# Side-chain substitutions in a nanobody against a DUF1818 protein

The target was a DUF1818 domain-containing protein from Cyanobacteriota.

Target sequence: MSRILKSGEGWRLGWDATASEFKGLVGGNDWAIELTEEEWNDFRRLSDQLHEALQQIAQELMDEERISCELESDRIWLEAEGFPNAYSLRLIVQSGRRAEGYWENALELRQALNTIEGF

Starting nanobody, numbered sequentially along the chain: EVQLLESGGGLVQPGGSLRLSCAASGFSIGDYTMSWVRQAPGKGPEWVSGIEGYYGIKYYAASVKGRFTISRDNSKNTLYLQMNSLRAEDTAVYYCARGEGFFGGLGPGPRGQGTLVTVSS

Structure prediction before any mutation:
Amino acid sequence: MSRILKSGEGWRLGWDATASEFKGLVGGNDWAIELTEEEWNDFRRLSDQLHEALQQIAQELMDEERISCELESDRIWLEAEGFPNAYSLRLIVQSGRRAEGYWENALELRQALNTIEGF
Amino acid sequence: EVQLLESGGGLVQPGGSLRLSCAASGFSIGDYTMSWVRQAPGKGPEWVSGIEGYYGIKYYAASVKGRFTISRDNSKNTLYLQMNSLRAEDTAVYYCARGEGFFGGLGPGPRGQGTLVTVSS
């Protein structure tokens, strides 16, 4: 079986290598967005980059400051907001259709995303 | 011979907009984290926003998120801060800074002479 399904509190991830167009799925309790392989790869890459940025900021924070970090590719826009150990994540797909997703706590989602082989 | 020259400050009403510019010379802004730092009268410096050199990640303090947008044009070696929905508490001298960390404008490193922004009704 080539389909992978993972879920946790407030998030869901799916991957189906046999799908013709939308191989990936990301979502929460009551919503989901289908992703092309390219959008999925961008989501994984940008989420890792923002996570690392938040970890590095922790070494330089003067106090308990909440920070917003954002990054985009041609296909998606991604924002992490909060603290290195507790941050929200917002996804906007912008590659010809518009879809928006939001996770209040993205740590477990990001770890799970990194366990799914996309190629 | 590193230089940073801020411009674009002025007097503006609450709710108004300004665009600040910072012309850099002696280095490529794309190689560094660049920041905007402000200092209101009688207060210490406050980091406002930054843009990371390698990936281009944009960072914002909570007090300006949604109102200010940092950007850069590497071909002109210029950093920008678009300030919208300005408030009286945004009144300050704004400095462009080259940082060696994510909050480099508050640590050692070059910064310019500043440009005054006054928000008053």

None of these binders was made or assayed, so every structure and binding effect is a prediction.

## Variant 1: Y59->H

The CDR2 substitution Y59->H was predicted to bind more weakly than the starting design. Tyrosine had bridged A53 and I57 on the target's helix and C69 on a target strand. The smaller, more polar histidine lost A53, and binder F102 stopped resting against target E60. Histidine probably made a poorer cover for this nonpolar patch.

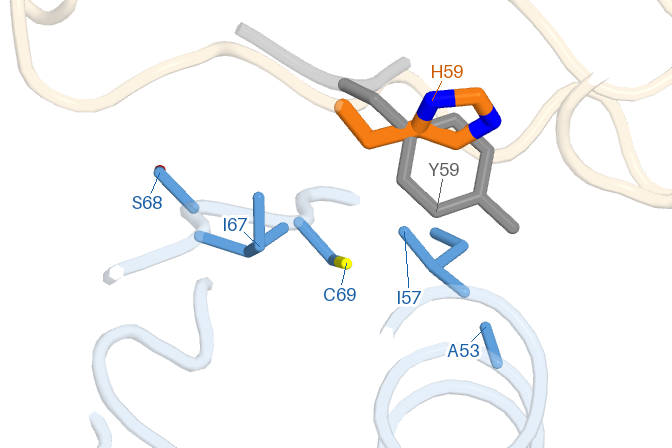
Y59->H near target A53, I57 and C69, with the old side chain gray, the new one orange and target residues blue. Dashes in these pictures mark polar contacts in a single prediction; the text goes by what most predictions agree on, which may be fewer bonds.

## Variant 2: Y59->L

With Y59->L, predicted binding was about the same as at the start. Leucine also lost target A53, but it kept I57 and C69 and reached I67, suggesting that a nonpolar side chain could serve here without a ring. The starting design remained the current lead.

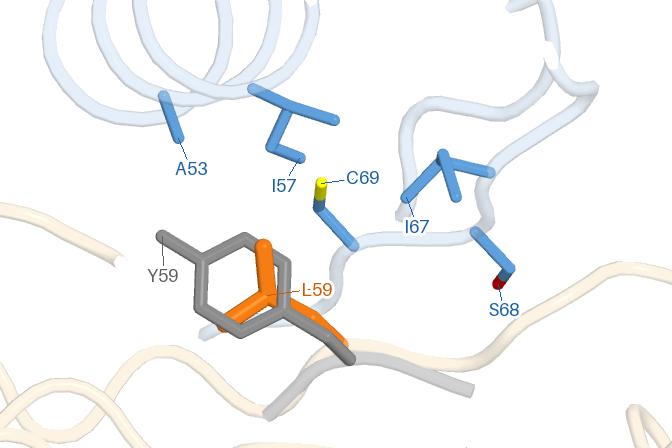
Y59->L among target A53, I57, I67, S68 and C69.

## Variant 3: L106->V

In CDR3, L106->V left predicted binding essentially unchanged. Neither side chain made a lasting contact with the target, and the substitution was not kept.

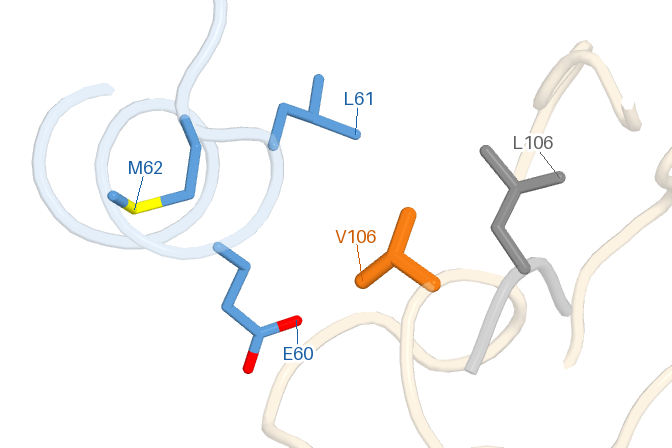
L106->V with target E60, L61 and M62.

## Variant 4: Y55->I

The variant carrying Y55->I in CDR2 was predicted to bind more tightly and became the current lead. Both residues lay against Q49 on the target's helix, so the contacts did not explain the gain. The compact, branched isoleucine may simply have fitted more easily.

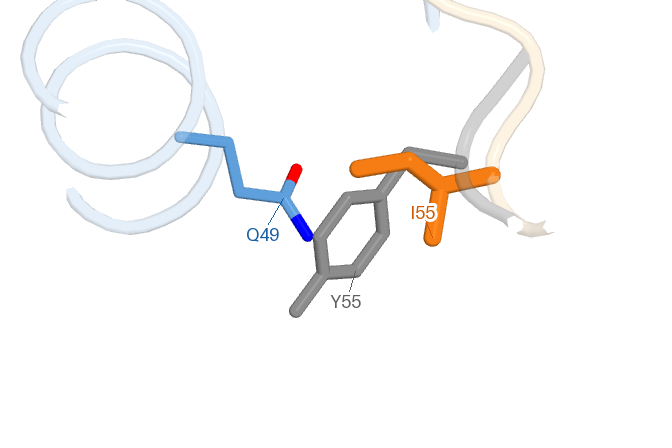
Y55->I beside target Q49.

## Variant 5: F102->W

F102->W, in CDR3, was predicted to bind much more weakly than the current lead. Phenylalanine had lain along target Q56, I57 and E60, with a hydrogen bond from its backbone to E60. Tryptophan kept all of this except the contact with I57. Its larger ring may have sat poorly on the helix, although that loss alone hardly explained so large an effect.

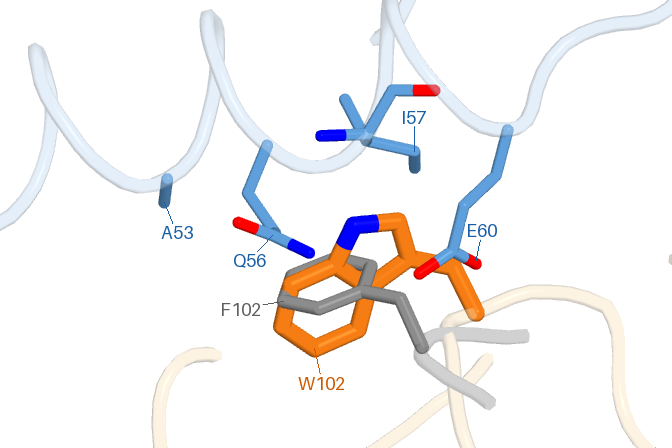
F102->W with target A53, Q56, I57 and E60.

## Variant 6: F102->Y

A nanobody with F102->Y was expected to bind about as well as the current lead. Tyrosine held none of phenylalanine's contacts, but binder F103 gained target Q56 and binder L106 gained target L61. The loop apparently compensated by shifting, and the lead stayed as it was.

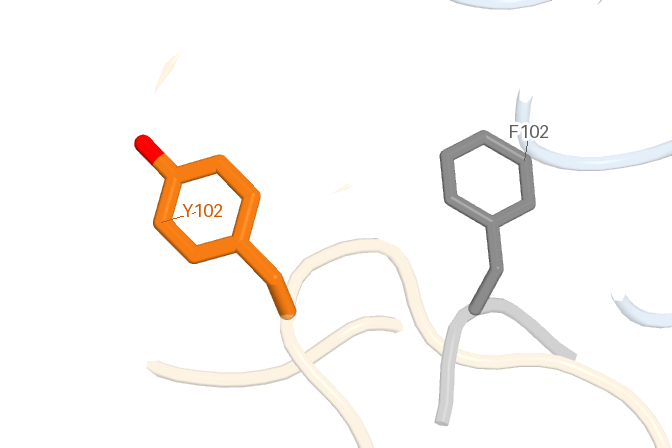
F102->Y, with the old binder superimposed on the new pose and no target residue near enough to draw.

## Variant 7: F102->M

F102->M made little difference to predicted binding and was not adopted. Methionine retained only the backbone hydrogen bond to target E60. Packing at position 102 therefore seemed dispensable, which pointed to bulk as the likelier problem with tryptophan.

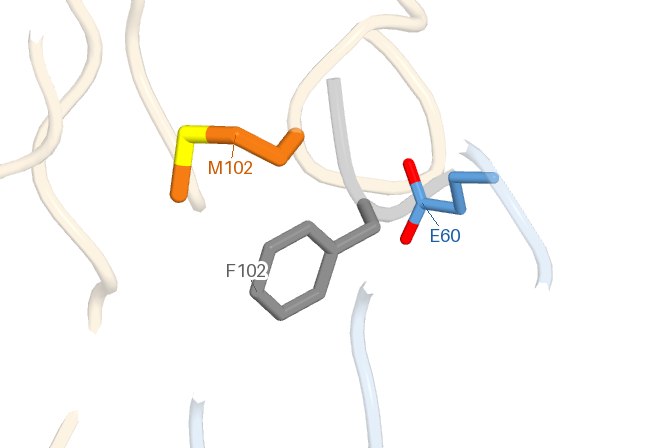
F102->M near target E60, with the old binder superimposed on the new pose.

## Variant 8: S28->T, Y54->K and Y59->L

Together, S28->T in CDR1 and Y54->K and Y59->L in CDR2 were predicted to tighten binding, and all three passed into the current lead. Positions 28 and 54 had no stable target contact before or after. L59 again exchanged target A53 for I67, while binder F102 picked up A53 and binder K58 lost its packing against target E70. Y59->L alone had been neutral in the starting design, and the gain could not be assigned to any one substitution.

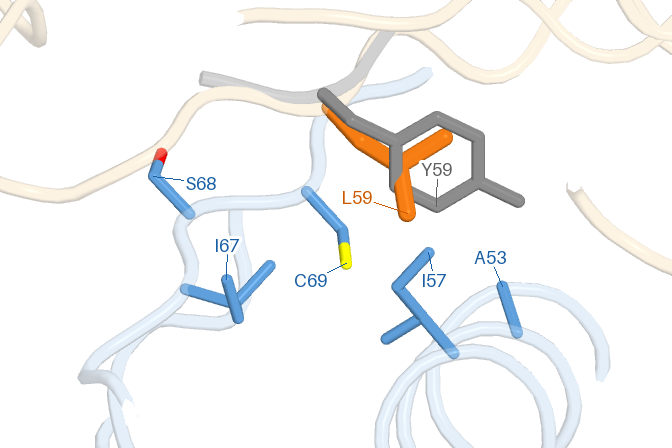
Y59->L with target A53, I57, I67, S68 and C69.

## Variant 9: F103->R

Predicted binding stayed about level after F103->R in CDR3. Phenylalanine had covered target A53, I57 and E60. Arginine gave up that packing but kept the backbone hydrogen bond to E60, added a bond to the E60 backbone, touched target I67 and formed a salt bridge with target E65.

Elsewhere, binder K58 regained target E70, binder W47 lost target L61, and binder A62 lost its backbone pairing with target R66. Gains and losses seemingly cancelled, and F103 was retained.

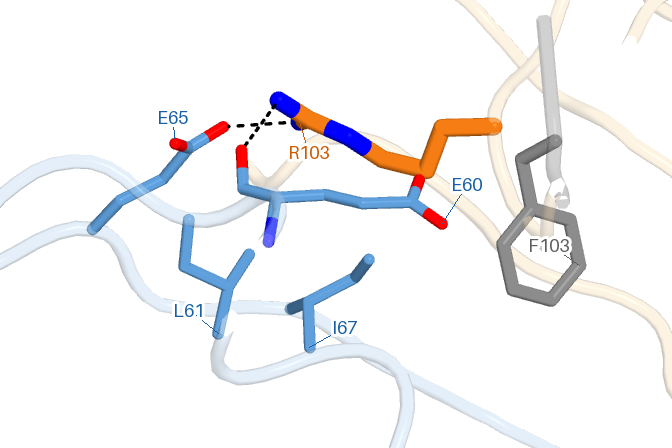
F103->R with target E60, L61, E65 and I67, the old binder overlaid on the new pose.

## Variant 10: G104->R

The neighbouring substitution G104->R was predicted to bind about as tightly as the current lead and was not kept. Glycine had offered only a backbone hydrogen bond to target E60. Arginine added packing against target I57 and E60, a bond to the E60 backbone, and salt bridges with E60 and E65.

Binder K58, W47 and A62 changed as in variant 9, and binder F102 lost target A53. A positive charge suited this acidic patch, but accommodating it may have cost as much as it returned.

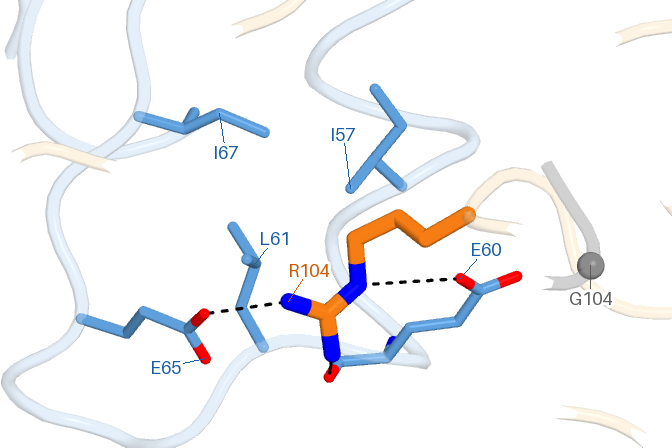
G104->R with target I57, E60 and E65, the old binder overlaid on the new pose.

## Variant 11: G105->H

G105->H, also in CDR3, weakened predicted binding. Glycine had made no persistent contact, and histidine only grazed target L61, which binder W47 no longer touched. The loop may have needed glycine's small size or flexibility.

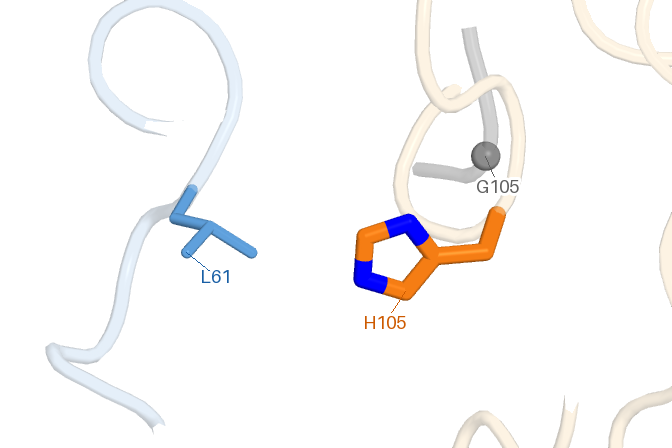
G105->H beside target L61.

## Variant 12: I55->D

With I55->D in CDR2, the nanobody was predicted to bind more weakly. In the current lead, isoleucine rested against target Q49 and L71. Aspartate hydrogen-bonded to Q49 but left L71, and binder W47 lost target L61. The new bond probably could not repay the lost nonpolar contact and the cost of partly desolvating a charge.

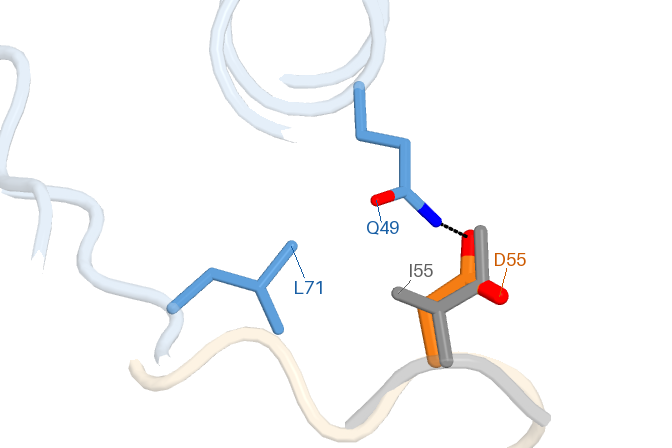
I55->D with target Q49 and L71.

## Variant 13: I55->Y, I57->W and F103->Y

Combining I55->Y and I57->W in CDR2 with F103->Y in CDR3 gave far weaker predicted binding. Y55 kept target Q49 but lost L71. Binder I57 had nestled among target Q49, L50, A53 and L71, and tryptophan extended this to L46, C69 and E70. Y103 traded target A53 for I67.

The return to Y55 undid the favorable change of variant 4 and probably contributed. Tryptophan may also have crowded the space between helix and strand despite its wider reach, but its effect was not isolated.

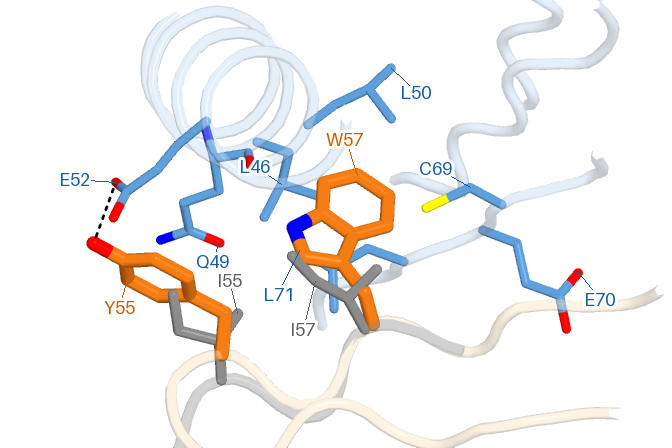
I57->W and I55->Y with target L46, Q49, L50, C69, E70 and L71.

## Variant 14: G56->M

The CDR2 variant G56->M was predicted to bind more weakly than the current lead. Glycine had just brushed target L71, and methionine made only glancing contact with E70 and L71. Binder K58 regained packing against E70, but binder I55 lost L71, suggesting that a side chain here disturbed the loop.

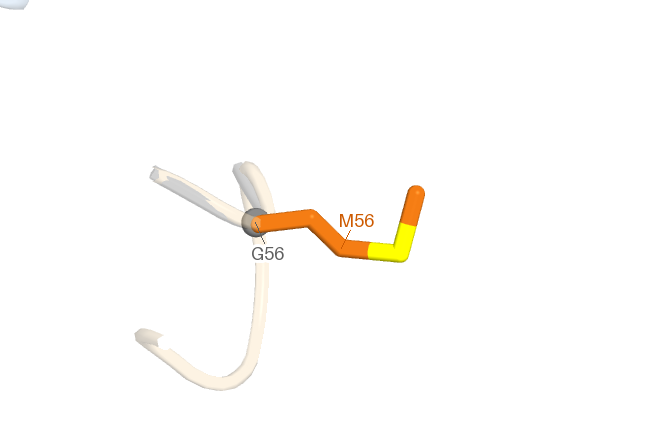
G56->M, with no target residue close enough to show.

## Variant 15: G56->L, K58->D and F102->Y

G56->L and K58->D in CDR2, together with F102->Y in CDR3, were predicted to weaken binding greatly. The complex could not be modelled reliably, so the new contacts were unknown. Previously, G56 had skimmed target L71, K58 had paired its backbone with target E70, and F102 had met the target's helix.

F102->Y had been neutral in an earlier lead, which cast suspicion on the other two. Replacing the glycine and placing a negative charge near target E70 were both plausible causes.

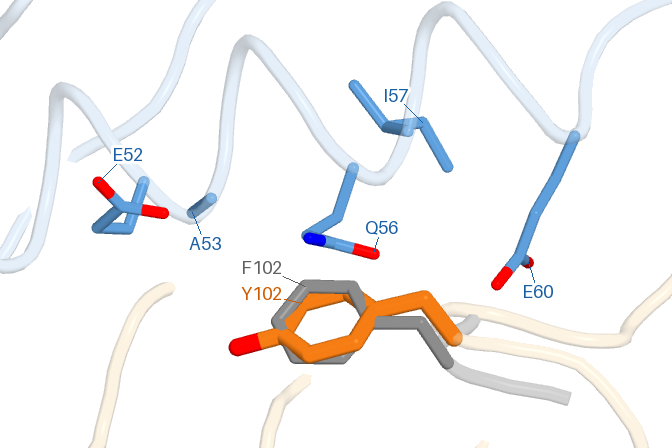
F102->Y with target E52, A53, Q56, I57 and E60, the variant overlaid on the earlier design's pose.

## Variant 16: G104->S

G104->S in CDR3 was predicted to bind more tightly and became the current lead. Serine kept glycine's backbone hydrogen bond to target E60 and added packing and a further hydrogen bond to the same residue. Binder F102 lost its own bond to E60 and its contacts with target A53 and Q56. Unlike arginine, the small hydroxyl side chain apparently engaged the glutamate without unsettling binder W47 and A62.

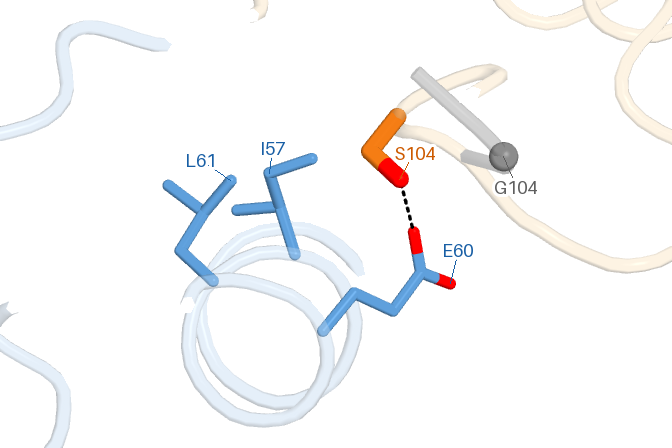
G104->S with target I57, E60 and L61.

## The resulting design

Variant 16 was the best design overall. It carried S28->T, Y54->K, Y55->I, Y59->L and G104->S, and was predicted to bind much more tightly than the start, with a confidently modelled interface.

Final sequence: EVQLLESGGGLVQPGGSLRLSCAASGFTIGDYTMSWVRQAPGKGPEWVSGIEGKIGIKLYAASVKGRFTISRDNSKNTLYLQMNSLRAEDTAVYYCARGEGFFSGLGPGPRGQGTLVTVSS

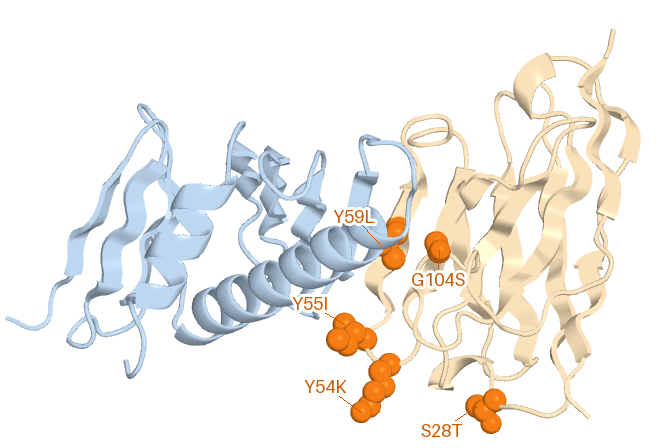
The whole final complex, with the target pale blue, the binder pale orange and side chains that differ from the start as orange spheres.

## What this target wants from a binder

The predictions favored a binder that paired with the target's strand edge and covered the nonpolar surface between that strand and the helix. Binder K58, Y60 and A62 made backbone hydrogen bonds with target E70, S68 and R66, respectively. In the framework, W47 covered target I57, L61 and I67, and K65 formed salt bridges with target E79 and E81.

In CDR2, the models favored hydrophobic side chains: isoleucine at 55 and 57, and leucine or tyrosine at 59. In CDR3, they favored a small hydrogen-bond donor, serine, at 104 to meet target E60. Phenylalanine at 103 covered the helix, though arginine did about as well, and position 102 accepted phenylalanine, tyrosine or methionine.

The predictions argued against aspartate at 55, histidine at 59, tryptophan at 102 and large replacements for G56 or G105. Tryptophan at 57 and aspartate at 58 were suspect, but appeared only in combinations. New salt bridges from CDR3 brought no predicted gain when they came with the loss of framework contacts.